The starting design is an antibody Fv set against a DUF3253 domain-containing protein from Chloroflexota. It sits across helices and loops from two separate stretches of the target's sequence, with the heavy chain (HC) making most of the contacts and the light chain (LC) adding the rest.

Target sequence: MPKPRKIRISDEAVFETILQLCAASWPDETVRPEDIAMTLYEPEWQALTKRIRLAVKQLAEAGHVQILRKGKPVSPDDFKGVYRVQLSDSFWHDTSDELITPAE

Starting design: VH: QITLKESGPTLVKPTQTLTLTCTFSGFSLSTGGVVVSWIRQPPGKALEWLASISWKGIAIYNPSLKSRLTVTKDTSKNQVVLTMTNMDPVDTATYYCAKIINNYFLYWGQGTLVTVSS VL: DIQMTQSPSSLSTSVGDRVTITCRASQDISNDLAWYQQKPGKAPKLLIYDATNLLSGVASRFSGSGSGTDFTFTISSLQPEDVATYFCQQAFRALATFGQGTKLEIK

This is the structural model for those sequences.
């Protein structure tokens, strides 16, 4: 059997996969980085671990997800070891200025 | 100006699947931060949130109904579609779609009464 | 789920009277609370967001106060057009939950 071709997974696909899985587990469950990786590319998912960590950090900094260790939120600047990902409460709050309407 | 309108059957038999369409104007689901929700209200009872779908196509569902609900969008048609399986007489309600901001329901459709009866 | 408990469930009072409706959340929701007005056969209308902020175009006789778990909605001087059901909604979580409503009538 020939070796699998090198695949290209866009950053957009990584971000979308993280958000889709977090939404599917919302609100009671959290997502493992391994599940994200397997969803993106099951045959060689381990190769995505560092890339997923970076994407999770970026989404957390943007207020879209939160990073959990042992069930507690942690800083996106300081998360080593085993972590889980969940939609942030602020994911839906980033459009608050649409409630302000001008007076006539 | 922003408007939303629900369309679909008004009478459904028990066990059937309900499909409702929300058609809206004055905004697009391609715009960042935009979210459309489905809410229902049984006659004389409290409102119950069913589901929301974001501009990214990410949907979340009321956990008590999650196995029965699917929400999809068609951005080019300015539509959001709700599918609810295995309807029961207790699901008789007025169904609304709404545009939300920060989990507040700012713009509502007029609602459509769906009666589930033999 | 965050439960929202309103009181009273109904209220009958006179034009010009001050109306007070309360809403209690089962947990701290900061100021993430809305008040809606709903007339028979109509969709709800958002009046107040973030517990105290009137939406543009809402009459100044309507007001809201509170934070944390206890919230109050007030009509300073009841008008005939204010006959409706009023209810609160927590916006703290995307899993929105609503109070059961207060039916307001005029004597």
């Amino acid at each position: 059997m020939p070796k699998p071709r090198k695949i290209r997974i866009s950053d957009e696909a990584v971000f979308e996969t993280i958000l889709q899985l977090c939404a599917a587990s919302w609100p009671d469950e959290t997502v493992r980085p391994e599940d994200i990786a397997m969803t993106l590319y099951e045959p060689e998912w381990q190769a995505l671990t560092k890339r997923i960590r970076l994407a999770v950090k970026q989404l957390a900094e943007a207020g879209h997800v939160q990073i959990l260790r042992k069930g507690k939120p942690v800083s996106p600047d300081d998360f080593k070891g085993v972590y889980r990902v969940q939609l942030s409460d602020s994911f839906w709050h980033d459009t608050s200025d649409e409630l302000i309407t001008p007076a006539e | 100006q922003i408007t939303l309108k629900e369309s679909g059957p008004t009478l459904v038999k028990p066990t059937q699947t309900l499909t409702l369409t929300c058609t809206f104007s004055g905004f697009s689901l391609s715009t960042g931060g935009v979210v459309v929700s489905w809410i229902r209200q049984p006659p004389g009872k409290a409102l119950e949130w069913l589901a929301s779908i974001s501009w990214k196509g990410i949907a979340i569902y009321n956990p008590s109904l999650k196995s029965r609900l699917t929400v999809t969008k068609d951005t080019s048609k300015n539509q959001v579609v709700l599918t609810m399986t295995n309807m029961d007489p207790v699901d008789t309600a007025t169904y609304y779609c709404a545009k939300i901001i920060n989990n507040y329901f700012l713009y509502w459709g007029q609602g459509t009464l769906v009666t589930v009866s033999s | 789920d965050i439960q929202m408990t309103q009181s009273p469930s109904s209220l009958s009072t006179s034009v010009g009277d001050r109306v007070t409706i309360t809403c209690r959340a089962s947990q701290d929701i900061s100021n993430d609370l809305a008040w809606y007005q709903q007339k028979p056969g109509k969709a709800p209308k958002l009046l107040i967001y973030d517990a105290t902020n009137l939406l543009s175009g809402v009459a100044s006789r309507f007001s809201g106060s509170g934070s944390g778990t206890d919230f109050t909605f007030t009509i300073s001087s009841l008008q005939p057009e204010d006959v409706a059901t009023y209810f609160c909604q927590q916006a703290f979580r995307a899993l929105a939950t609503f109070g059961q409503g207060t039916k307001l009538e005029i004597k």

Residues are numbered sequentially along each chain, not by an antibody scheme, and those without an HC or LC label belong to the target. HC Ile60, in CDR-H2, lies against Ala23, Trp26 and Trp92, spanning both stretches. Trp26 also meets HC Trp49 and LC Leu95, while Trp92 meets HC Val35 and LC Ala94. CDR-H3 runs along His93, Glu98 and Leu99, and LC Arg93 forms a salt bridge with Asp89. All structures and binding outcomes described here are computed, not measured.

The first mutant, LC Asp32Glu, lengthens an acidic side chain in CDR-L1 that has no stable contact with the target. The mutation is predicted to be harmless but no help, and it is not kept. The extra methylene apparently lets the carboxylate reach His93 for a hydrogen bond, and HC Asn103 now touches Trp92. A polar contact of this kind may do little more than replace bonds to water.

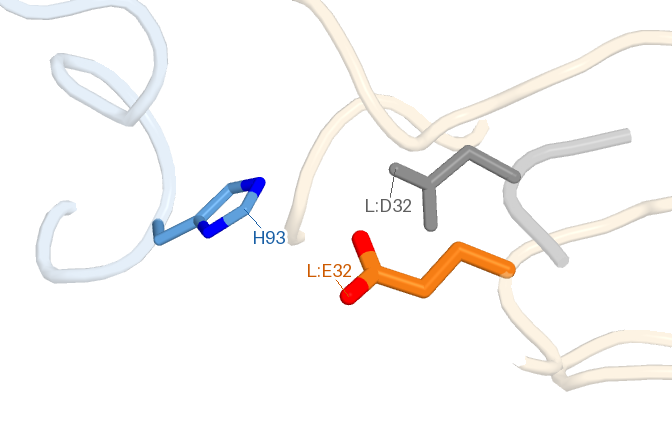
LC Asp32Glu is shown with His93, with the old side chain in gray, the new one in orange and the target in blue. Each close-up shows one of several predicted models, with close polar atoms joined by dashes; the text follows the consensus of the predictions, so the two can differ.

The next mutant combines HC Ile60Met with LC Tyr49Trp. The isoleucine rests on Ala23, Trp26 and Trp92, and the framework tyrosine on Leu99. This pair scores below the starting design. No reliable bound arrangement emerges, so new contacts cannot be described. A flexible methionine may fit between the target's tryptophans less well than a branched isoleucine, or the larger ring may crowd Leu99.

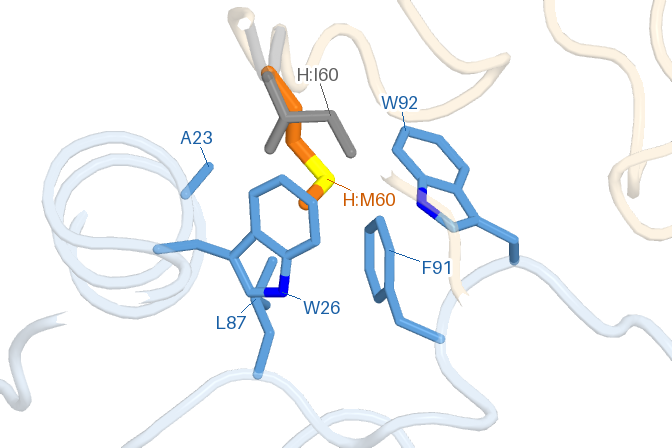
HC Ile60Met is shown among the target's Ala23, Trp26, Leu87, Phe91 and Trp92.

HC Ser52Tyr puts an aromatic ring in CDR-H2, where the serine makes no lasting contact. It is predicted to be highly advantageous, and this mutant becomes the best design so far. The tyrosine lies against Trp92, and nearby residues change partners: HC Ser54 trades Trp92 for Phe91, and LC Ala94 leaves Trp92 and forms a backbone hydrogen bond to Asp89. The likely explanation is that the ring covers indole surface that a small serine leaves open.

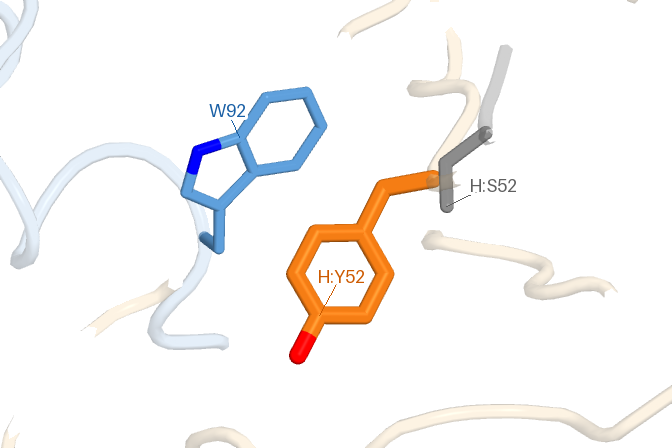
HC Ser52Tyr is shown beside the target's Trp92.

On that background, HC Tyr107Ser removes a CDR-H3 ring that only grazes Leu99. The mutation is expected to hurt binding and is set aside. The serine finds no consistent partner, and the hydrogen bond from HC Asn103 to His93 disappears. This suggests that the tyrosine helps hold the loop in shape, even though it touches little of the target itself.

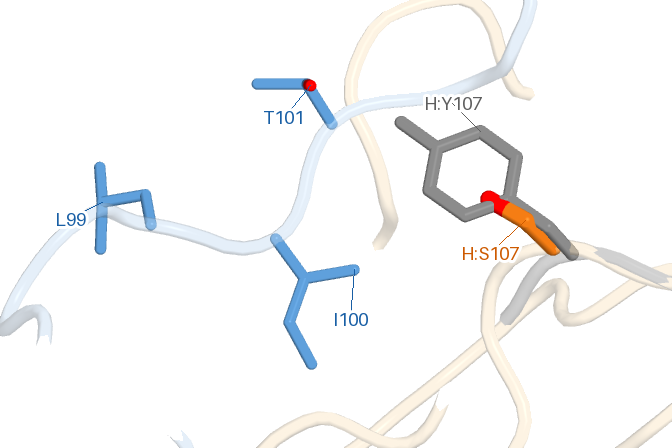
HC Tyr107Ser is shown with the target's Leu99, Ile100 and Thr101.

LC Phe92Gln exchanges a CDR-L3 ring that brushes Asp89 for a polar amide. The mutant scores level with the best design so far and is not carried forward. The glutamine stays just as marginal, although LC Arg93 settles more closely against Asp89. Neither side chain seems to contribute much at this position.

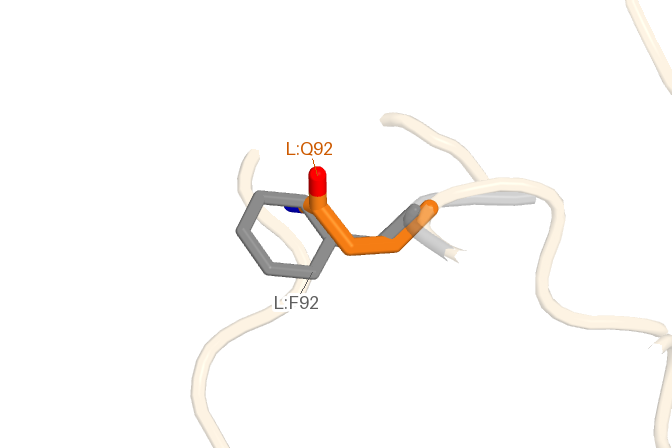
LC Phe92Gln is shown with no target residue near enough to be drawn.

HC Val35Tyr and LC Ala94Arg together enlarge two small residues. The valine touches Trp92, and the alanine's backbone bonds to Asp89. The combination is predicted to be severely damaging, and the Fv can no longer be placed on the target with confidence. Crowding around Trp92 is a plausible cause, though either mutation or both could be responsible.

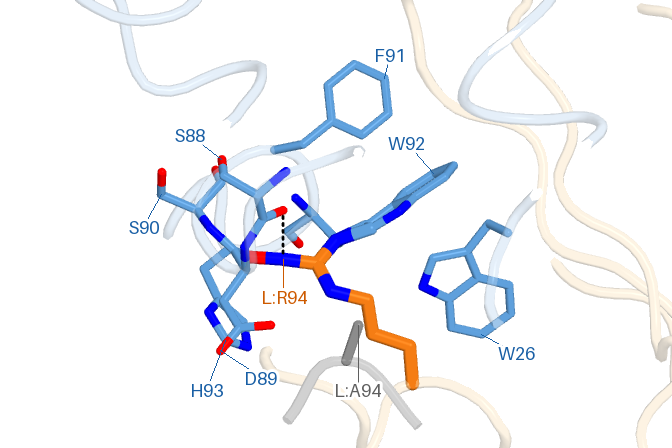
LC Ala94Arg is shown with the target's Trp26 and the stretch from Ser88 to His93.

LC Arg93Lys changes the basic residue that pairs with Asp89. It is predicted to be tolerated, with no gain, so the arginine stays. Lysine forms the same salt bridge, which implies that the positive charge matters more here than the shape of the group carrying it.

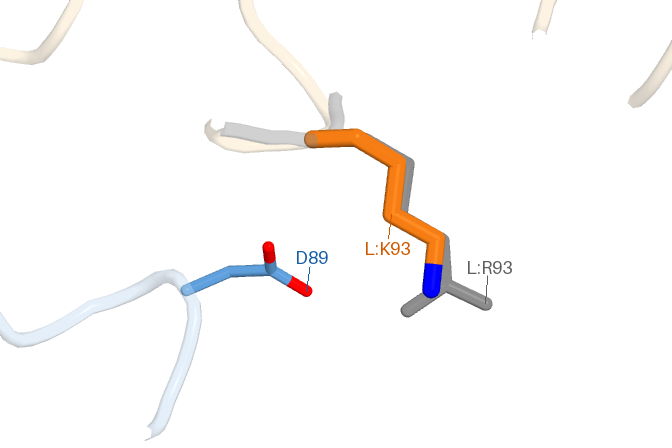
LC Arg93Lys is shown opposite the target's Asp89.

HC Ile101Val trims one carbon from a CDR-H3 residue that, in the best design so far, makes only glancing contact with Asp94. The mutant scores above that design and replaces it. The valine nestles against Glu98 and Ile100, HC Asn103 packs against His93, and HC Tyr107 both touches and hydrogen-bonds to Glu98. The smaller side chain probably lets the loop seat more closely.

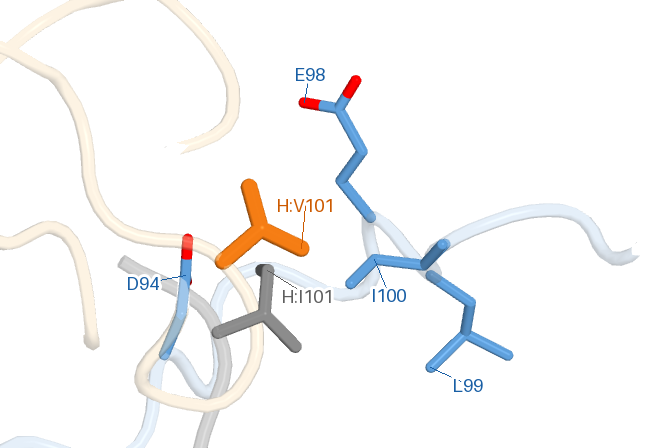
HC Ile101Val is shown with the target's Asp94, Glu98, Leu99 and Ile100.

Another mutant joins HC Ile60Asn to HC Tyr104Phe. The isoleucine still spans Ala23, Trp26 and Trp92, and the tyrosine now leans on Ile100. These mutations are expected to hurt badly, and they leave no dependable model of the complex. Burying a polar amide between tryptophans seems costlier than removing a hydroxyl, but neither mutation is tested alone.

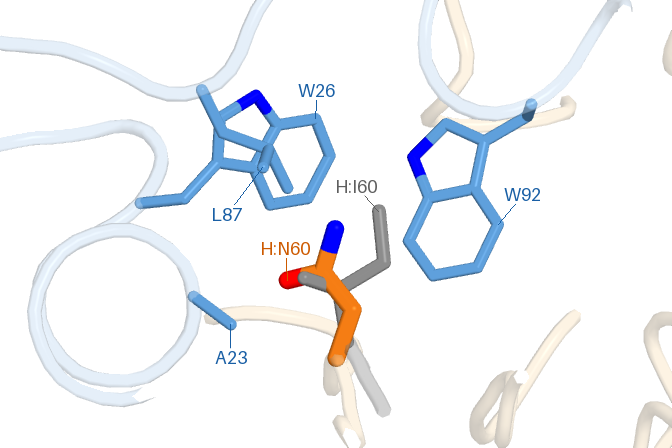
HC Ile60Asn is shown among the target's Ala23, Trp26, Leu87 and Trp92.

HC Gly33Ala adds a methyl group in CDR-H1, where the glycine skims Asp94, Thr95 and Ser96. Predicted binding is essentially unchanged, and the glycine remains. The alanine does touch Thr95, but the added surface is presumably too small to matter.

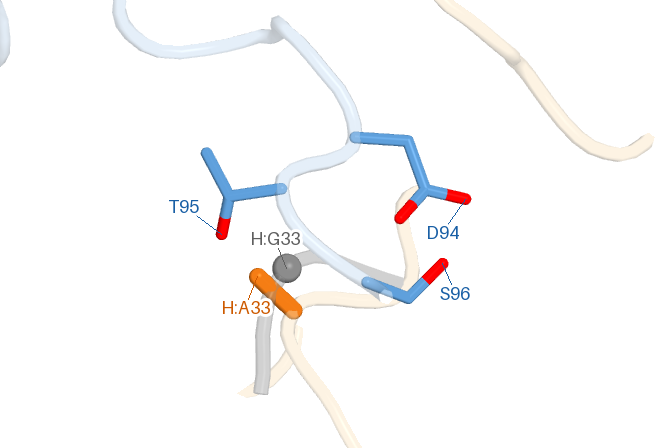
HC Gly33Ala is shown beside the target's Asp94, Thr95 and Ser96.

HC Tyr52Ser is next paired with HC Asn103Leu. The first mutation takes the ring off Trp92, and the second replaces an amide that touches and hydrogen-bonds to His93. Together they score about the same as the best design so far and are not adopted. The leucine keeps contact with His93, the restored serine and HC Ser54 both meet Trp92, and HC Asn102 bonds to the backbone of Asp94, while LC contacts with the target's Ile100 and Ala103 are lost. Given the tyrosine's large earlier benefit, the leucine may be making up for its removal.

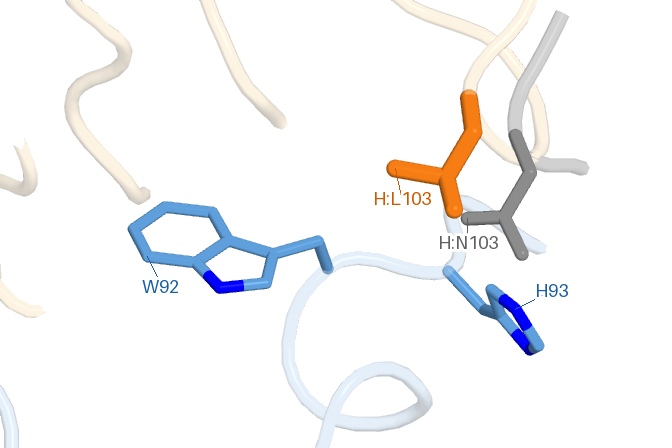
HC Asn103Leu is shown with the target's Trp92 and His93.

With HC Tyr52 in place, HC Asn103Leu is then combined with HC Gly33Asn. The outgoing asparagine bonds to His93, and the glycine lightly touches Asp94, Thr95 and Ser96. The pair is predicted to be helpful, and both mutations pass into the best design so far. HC Leu103 lies against Trp92 and His93, and HC Asn33 against Asp94, although HC Tyr104 lets go of Ile100 and HC Tyr107 of Glu98. More nonpolar cover for Trp92 may outweigh those losses, but the gain cannot be assigned to one mutation.

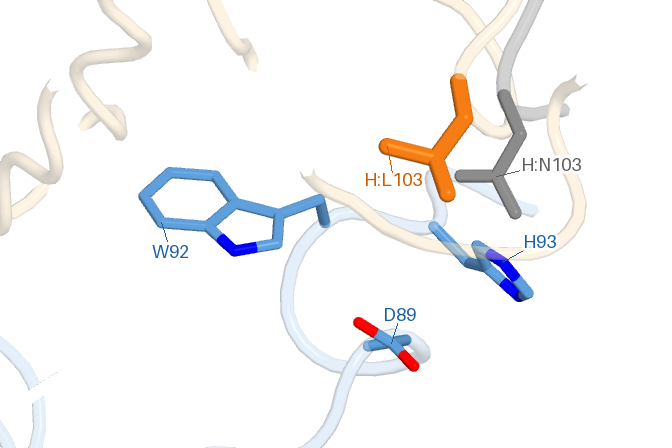
HC Asn103Leu is shown with the target's Asp89, Trp92 and His93.

HC Tyr52Gly with LC Arg93Tyr alters both the ring on Trp92 and the charge paired with Asp89. This mutant scores far below the best design so far, and its position on the target is uncertain. Glycine offers no side chain and tyrosine no positive charge, so lost packing, a lost salt bridge or both may be the cause.

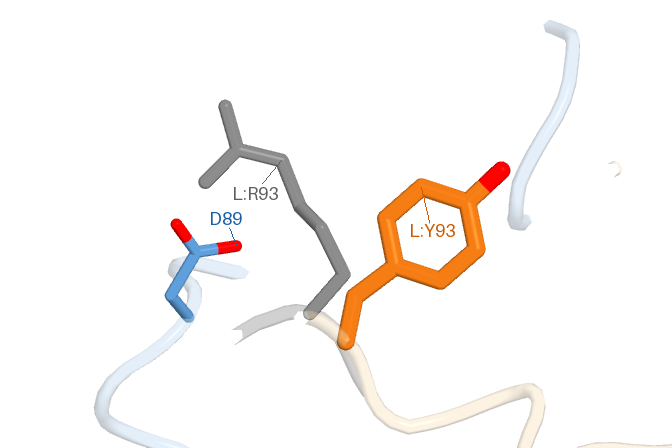
LC Arg93Tyr is shown opposite the target's Asp89.

LC Asp32Glu returns on the current background, where the aspartate again has no regular partner. The mutation is predicted to be neutral and is left out. This time the glutamate makes no persistent contact either, which fits the idea that its earlier bond to His93 is worth little.

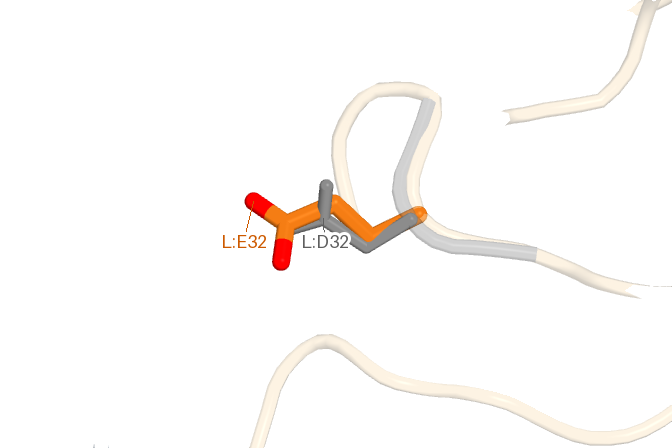
LC Asp32Glu is shown with no target residue close enough to appear.

LC Tyr49Ile replaces a framework residue that now rests on Ile100 and hydrogen-bonds to the backbone of Ile100 and Thr101. It is predicted to be harmless, without benefit, and the tyrosine is retained. The isoleucine gives up the hydrogen bonds but still touches Ile100, suggesting that nonpolar contact is sufficient here.

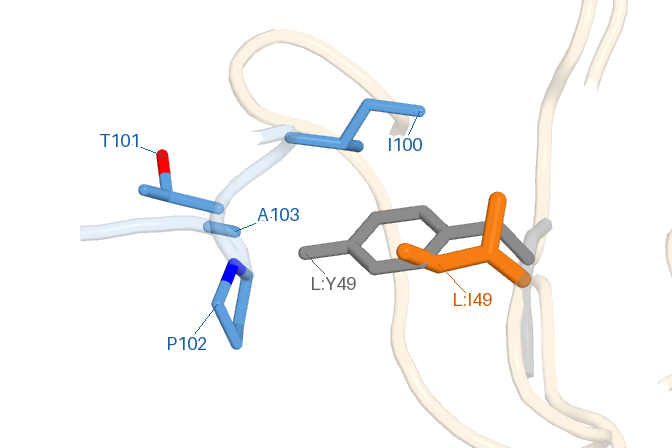
LC Tyr49Ile is shown with the target's Ile100, Thr101, Pro102 and Ala103.

The best design overall carries HC Gly33Asn, HC Ser52Tyr, HC Ile101Val and HC Asn103Leu. It scores far above the starting design, and its interface is modelled with confidence.

Final design: VH: QITLKESGPTLVKPTQTLTLTCTFSGFSLSTGNVVVSWIRQPPGKALEWLAYISWKGIAIYNPSLKSRLTVTKDTSKNQVVLTMTNMDPVDTATYYCAKIVNLYFLYWGQGTLVTVSS VL: DIQMTQSPSSLSTSVGDRVTITCRASQDISNDLAWYQQKPGKAPKLLIYDATNLLSGVASRFSGSGSGTDFTFTISSLQPEDVATYFCQQAFRALATFGQGTKLEIK

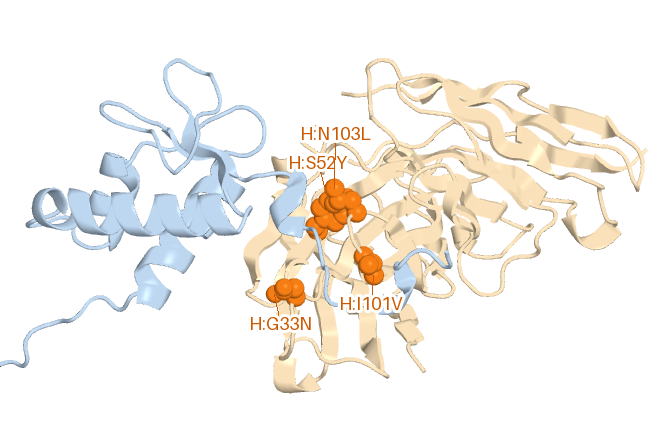
The whole final complex is shown with the target in pale blue, the binder in pale orange and the side chains that differ from the start as orange spheres.

The predictions favor a binder that surrounds the target's Trp26 and Trp92 with well-fitted nonpolar side chains. Trp92 is served by an aromatic ring at HC 52, with HC Val35 and HC Leu103 alongside, and Trp26 by HC Trp49, HC Pro63 and LC Leu95, while HC Ile60 bridges the two. Near Ile100, valine is preferred to isoleucine at HC 101, and either tyrosine or isoleucine suits LC 49. Asp89 pairs with arginine or lysine at LC 93, and tyrosine is favored over serine at HC 107, perhaps as support for the loop. On the evidence of double mutants only, the things to avoid are a polar or more flexible residue at HC 60, added bulk at HC 35 and LC 94, and removal of both the HC 52 ring and the LC 93 charge. An extra hydrogen bond at the rim is predicted to bring little compared with a close fit around Trp92.